Q: The target is an antibiotic biosynthesis monooxygenase from Thermoleophilia: MIIVIARFRPHPDRREELVALLAEVQEASRRDDGCLDYGYFSEVVDPTSFIAVEEWRDREALDGHLRQDHVARLVAALPQLGDGRPEIQVHEIASSGPMQVPT

The starting nanobody, numbered sequentially, is: QVQLQESGGGLVQAGGSLRLSCAASGTFLGPYLEGWYRQAPGKEREFVAAITSSGTTLYADSVKGRFTISRDNAKNTVYLQMNSLKPEDTAVYYCAVAVISPPLLILWSYWGQGTQVTVSS

A: Every structure and binding outcome discussed here is predicted by computation, not measured.

Q: What does L58D/P102T/W108M do to the starting nanobody?

A: It is predicted to weaken binding greatly, so the starting sequence remains the parent, the design that further substitutions build on. There, Leu58 in CDR2 rests on the target's Ala72 and Arg73. In CDR3, Pro102 touches Leu66, while Trp108 covers Val75, Ala76 and Pro79 and hydrogen-bonds to the Val75 backbone. The variant has no reliable pose. Lost nonpolar surface is a plausible cause, but no single substitution can be blamed.

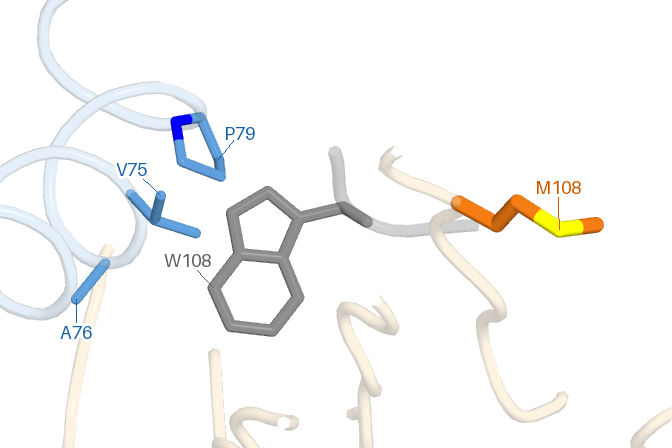
W108M near Val75, Ala76 and Pro79, with the variant overlaid on the parent's pose, the old side chain gray, the new one orange and target residues blue. Dashes in these pictures mark polar contacts in a single prediction; a bond that most other predictions lack is treated as absent in the text.

Q: How does I100F, in CDR3, compare?

A: It ranks about the same and is not kept. Phenylalanine lies against the target's Leu66 and Val75 just as isoleucine does, so the ring seems to fit without adding anything.

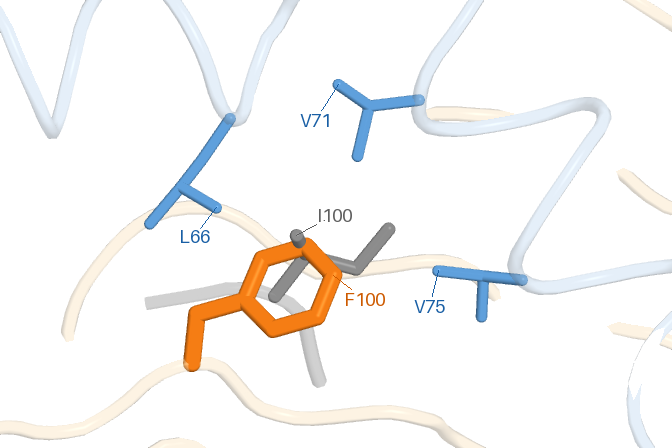
I100F beside the target's Leu66, Val71 and Val75.

Q: What about T52Y/I100R/P102V/L107I?

A: The modelled interaction gets much weaker, and the design is dropped. In the parent, Thr52 in CDR2 grazes the target's Ala72, while the CDR3 residues Ile100, Pro102 and Leu107 together cover Leu66, Val75 and Pro86. The variant cannot be placed with confidence. A charged arginine may suit that nonpolar patch poorly, or tyrosine may crowd the helix, but neither is tested alone.

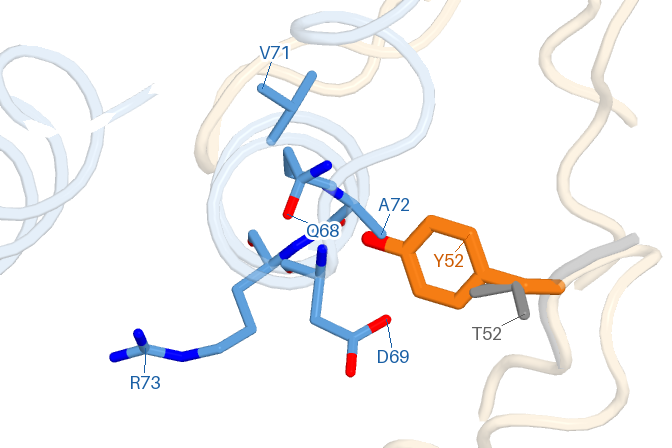
T52Y near the target's Asp69, Ala72 and Arg73, with the variant overlaid on the parent's pose.

Q: And P103E/I106T, both in CDR3?

A: The predicted effect is neutral, so the parent stays. Glu103 forms a salt bridge with the target's Arg59, where proline had no lasting contact, and Thr106 sits more firmly against Arg85. The binder's Pro31 gains Leu66, but Leu107 loses Pro86. An added charge pair evidently need not improve a design.

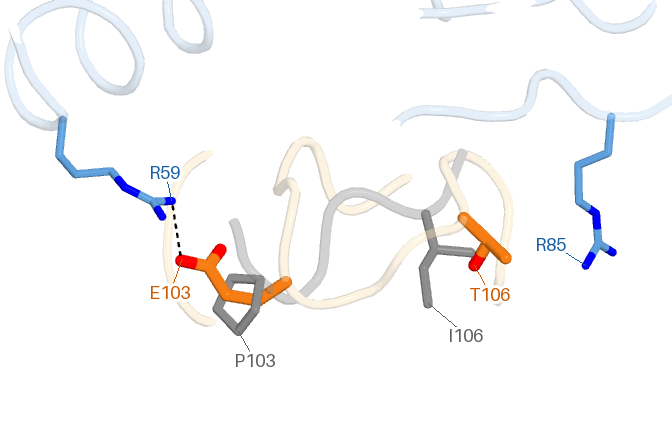
P103E and I106T with the target's Arg59 and Arg85.

Q: What happens with L105P/W108D?

A: The ranking hardly moves, and the pair is set aside. Position 105 trades the target's Ile88 for Val90. Asp108 gives up tryptophan's hold on Val75, Ala76 and Pro79 for a salt bridge with Arg85. The binder's Trp111 picks up Pro79, perhaps compensating, while Pro31 leaves Arg67.

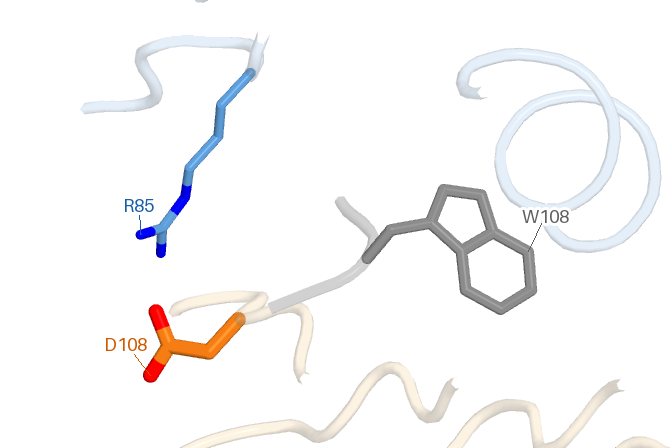
W108D and the target's Arg85, with the parent overlaid on the new pose.

Q: What does L33P do in CDR1?

A: It is predicted to weaken binding sharply and is discarded. Leu33 lies on the target's Val75 and Ala76, and with proline no dependable pose emerges. Proline has less reach, lacks a backbone NH and restricts the chain, so it probably costs both packing and local shape.

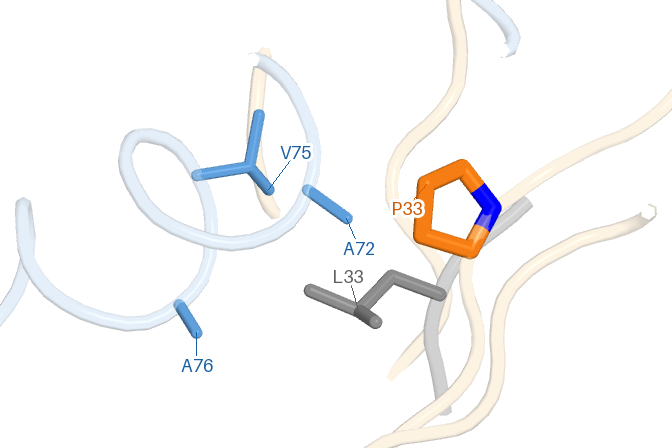
L33P near the target's Ala72, Val75 and Ala76.

Q: How does P31G/T52S fare?

A: It ranks level with the parent and is not adopted. The smaller residues let go of the target's Arg67 and Ala72, and the pose shifts. The binder's Tyr32 now touches Leu66 and hydrogen-bonds to the backbones of Leu66 and Ala72, but Ile100 and Leu107 slip off Val75, and Leu107 off Pro86. The gains and losses appear to cancel.

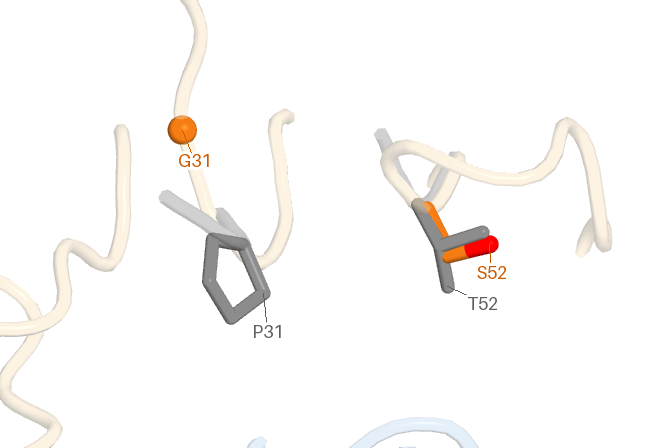
P31G and T52S, with the parent overlaid on the new pose and no target residue near enough to draw.

Q: What about S53D/S54V/T56S/I106T?

A: The predicted effect is positive, and this becomes the parent. In CDR2, two serines without stable contacts give way to residues that meet the target's Arg67: Asp53 pairs with its charge, and Val54 lies against it. Ser56 loses threonine's hydrogen bond to Asp69, while Thr106 gains a backbone hydrogen bond to Arg85. Nearby packing also rearranges. Engaging Arg67 may be what helps, though the four substitutions share the credit.

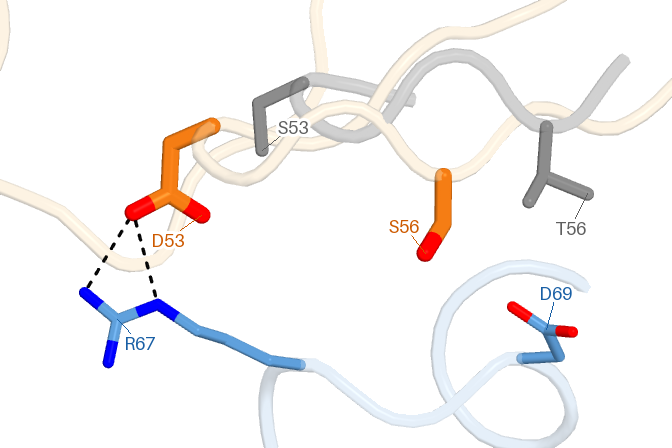
S53D and T56S with the target's Arg67 and Asp69.

Q: What does A98I/L105P do in CDR3?

A: The modelled interaction gets stronger, and both are carried forward. Ala98 only brushed the target's Val75, whereas the longer isoleucine reaches Val75 and Pro79, plausibly filling a nonpolar gap. Pro105 replaces leucine's packing on Ile88 with a backbone-to-backbone hydrogen bond to that strand residue. The binder's Leu33 and Trp111 also gain Ala76 and Pro79, although contacts with Asp63 and Arg59 lapse.

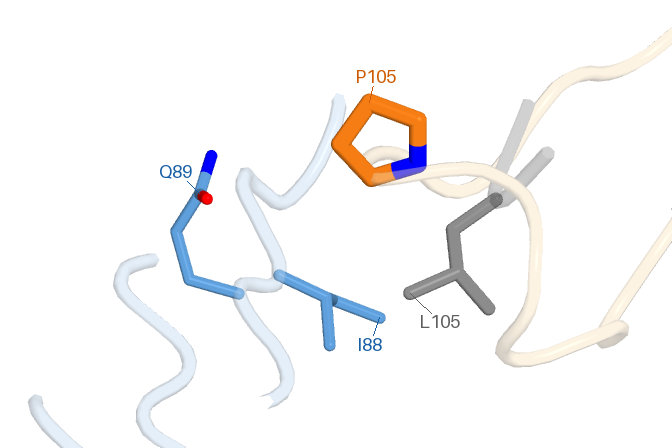
L105P beside the target's Ile88 and Gln89, with the parent overlaid on the new pose.

Q: And W108D alone, on this parent?

A: Predicted binding is essentially unchanged, so tryptophan stays. Here Trp108 leans on the target's Arg85, and aspartate turns that contact into a salt bridge. The binder's Thr106 gains a hydrogen bond to Arg85, while framework Arg45 loses one to Gln80. Ring and charge seem to serve about equally well.

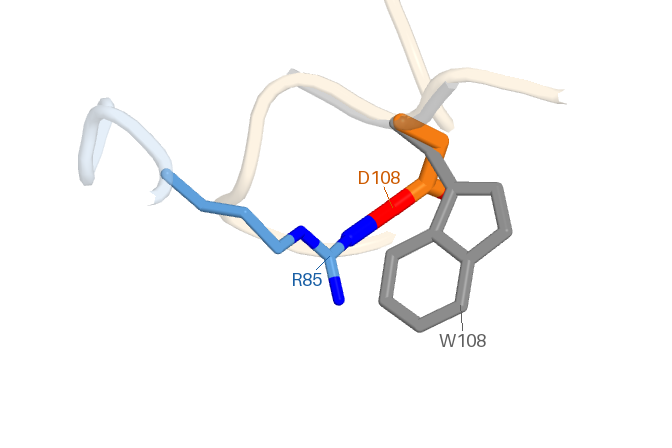
W108D next to the target's Arg85.

Q: How about G30N/W108D/S109V?

A: This design ranks better and becomes the parent. Asp108 again pairs with the target's Arg85, and Val109 settles on Pro79, where serine had no regular partner. Asn30 loses glycine's faint touch on Arg67. Also in CDR1, Pro31 and Leu33 shed contacts while Tyr32 engages Val75 and the Leu66 backbone. Since W108D alone is neutral, the gain presumably needs at least one of the others, with valine's nonpolar contact the more visible candidate.

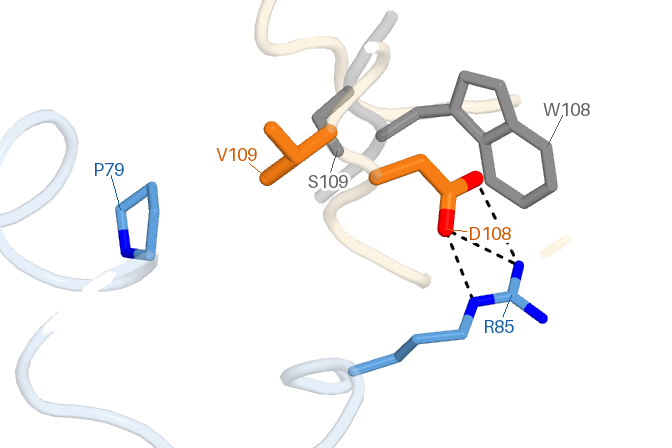
W108D and S109V with the target's Arg85 and Pro79.

Q: What does I100F do in this setting?

A: It is predicted to strengthen binding and is kept. Ile100 has no consistent contact in this parent, and the larger ring reaches the target's Ile88, while the binder's Leu107 leaves Ile88 and Val75. The same substitution is neutral in the starting nanobody, so its value apparently depends on how the surrounding loop sits.

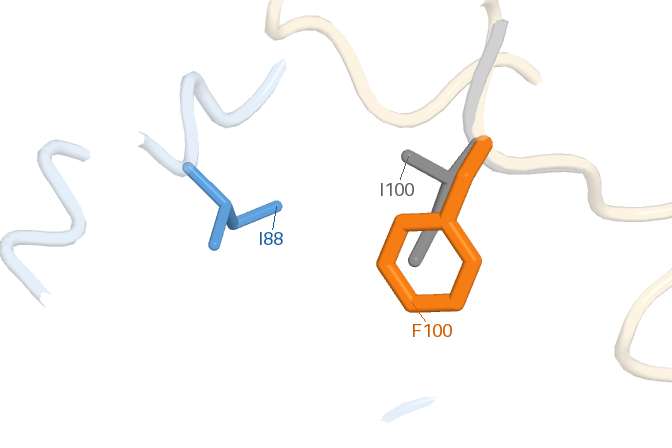
I100F and the target's Ile88.

Q: What about L58T/I98V/P105R/T106I?

A: The predicted effect is strongly negative, and the parent stands. Thr58 keeps the target's Arg73 but loses Ala72, and Val98 keeps Val75 but loses Pro79. Ile106 still touches Arg85 but lacks threonine's hydroxyl, and the hydrogen bond goes. Arg105 preserves the backbone bond to Ile88 and adds packing there. The shorter side chains and lost bond probably add up, though their shares are unknown.

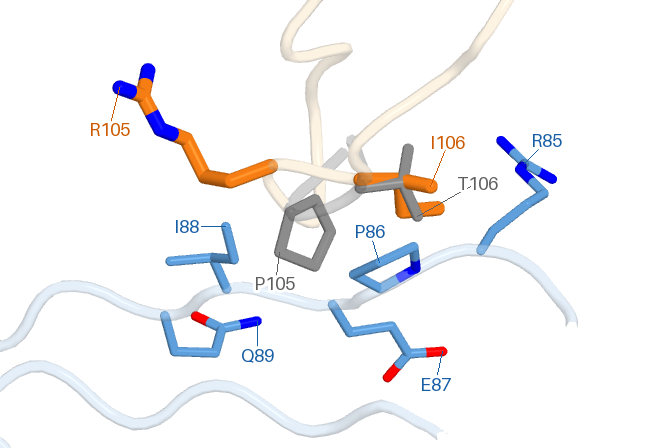
P105R and T106I along the target's stretch from Arg85 to Gln89.

Q: How does F28L/P31V/S101N compare?

A: The modelled interaction stays much the same, and none is retained. Positions 28 and 31 in CDR1 have no persistent target contact before or after, and Asn101 in CDR3 only skims the target's Arg85. These side chains seem peripheral in this pose.

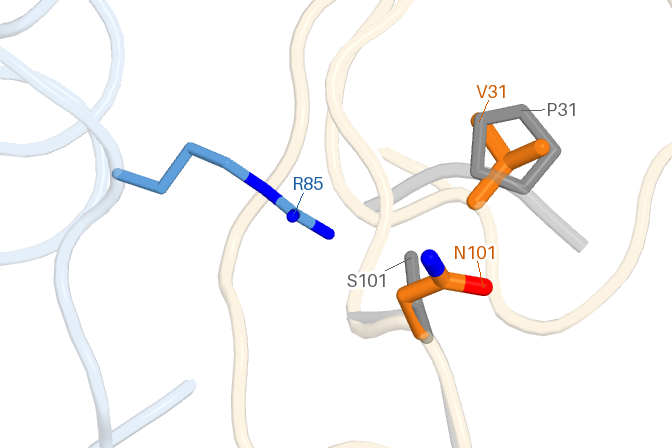
P31V and S101N, shown with the target's Arg85.

Q: What does D53Y do?

A: It ranks better, giving a new parent. The binder gives up Asp53's salt bridge with the target's Arg67, and tyrosine lies against Leu66 instead. As the only substitution, it earns the credit. Covering a leucine is plausibly worth more than a charge pair that must compete with water.

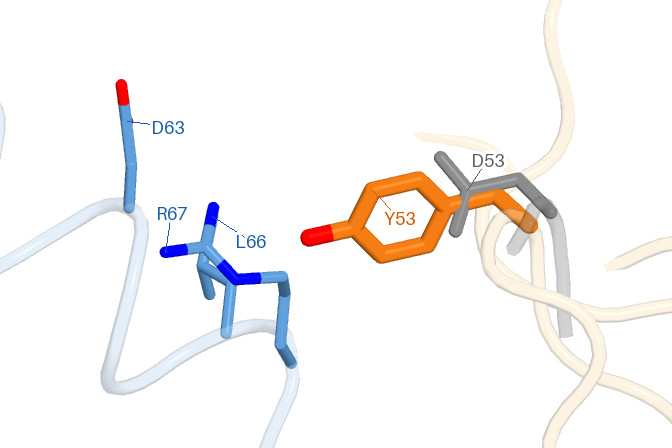
D53Y near the target's Asp63, Leu66 and Arg67.

Q: And Y53T/S56R/D108L?

A: The modelled interaction gets weaker, so Tyr53 and the rest of the parent stay. Thr53 no longer reaches the target's Leu66. Leu108 touches Arg85 without a salt bridge, and the binder's Thr106 also leaves Arg85 as CDR3 rearranges along the strand. Arg56 improves on serine's light touch, forming a salt bridge with Asp69 and a hydrogen bond to the Arg67 backbone, but this apparently cannot offset the losses.

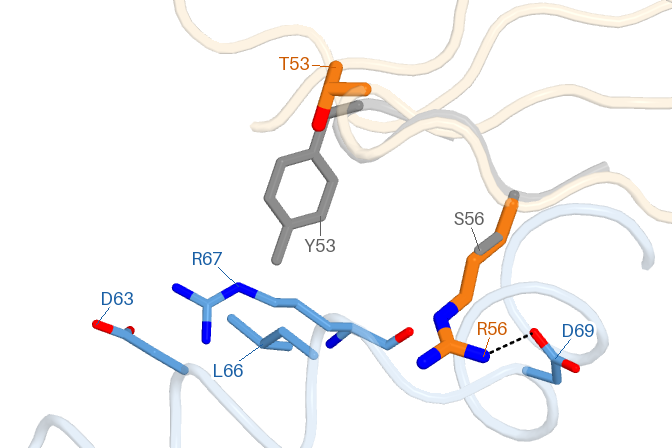
Y53T and S56R near the target's Asp63, Leu66, Arg67 and Asp69.

Q: What happens with Y32M/T106Y?

A: The predicted effect is negligible, and the parent is retained. Met32 keeps the target's Leu66 and Val75 but loses Ala72 and tyrosine's hydrogen bonds to the helix backbone. Tyr106 exchanges a hydrogen bond to Arg85 for broader packing on Arg85 and Glu87. New contacts from the binder's Leu33, Phe100 and Pro105 may make up the difference.

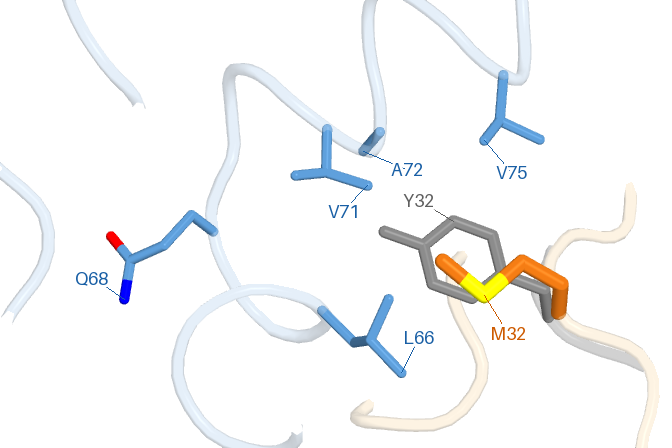
Y32M among the target's Leu66, Val71, Ala72 and Val75.

Q: What about Y32F/L58N/L104W?

A: This combination is predicted to weaken binding and is not kept. Phe32 packs against the target's Leu66, Val71 and Val75, but has no hydroxyl to bond with the backbone. Asn58 barely reaches Ala72 and Arg73, and Trp104 loses leucine's slight contact with Arg85. Because the methionine design tolerates losing the same hydrogen bonds, L58N is a reasonable suspect, though it is not isolated.

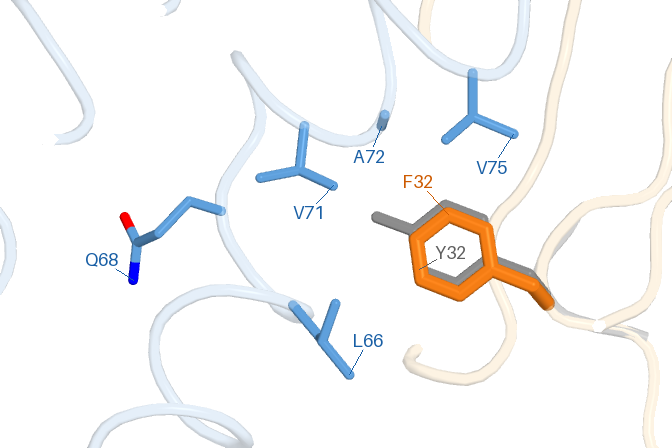
Y32F among the target's Leu66, Val71, Ala72 and Val75.

Q: Which design comes out best overall?

A: The one produced by D53Y, which ranks far better than the start and has a confidently predicted interface. It carries G30N/S53Y/S54V/T56S/A98I/I100F/L105P/I106T/W108D/S109V.

Its sequence is: QVQLQESGGGLVQAGGSLRLSCAASGTFLNPYLEGWYRQAPGKEREFVAAITYVGSTLYADSVKGRFTISRDNAKNTVYLQMNSLKPEDTAVYYCAVIVFSPPLPTLDVYWGQGTQVTVSS

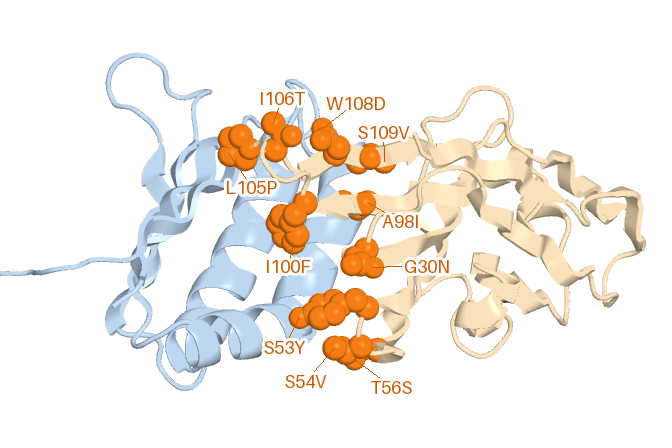
The final complex, with the target pale blue, the binder pale orange and side chains that differ from the start as orange spheres.

Q: What does this target want from a binder?

A: The predictions favor nonpolar and aromatic cover for its helical surface from Leu66 to Pro79. The binder's Tyr53 and Tyr32 cover Leu66, with Tyr32 also bonding to the helix backbone, and Val54 meets Arg67. Leu58 sits on Ala72 and Arg73, Leu33 on Ala76, Ile98 on Val75 and Pro79, and Val109 on Pro79. The framework contributes too: Tyr37, Phe47 and Trp111 gather around Ala76 and Pro79, Arg45 touches Gln80, and Glu44 pairs with Arg14.

Along the target's Arg85 to Ile88, the predictions favor backbone pairing through the binder's positions 105 and 107, with partners for Arg85 such as Thr106 and Asp108, although aromatic residues are tolerated at both. Phenylalanine is preferred at 100 once the loop is remodelled, even though its Ile88 contact does not persist in the final model.

The clearest thing to avoid is proline at 33. Small or polar replacements for Leu58 appear only in designs that rank worse, as do arginine at 100, valine at 98 and threonine at 53, though always alongside other substitutions. Salt bridges alone are no dependable route to stronger predicted binding, and are a doubtful trade when they come at the cost of covering the target's nonpolar residues.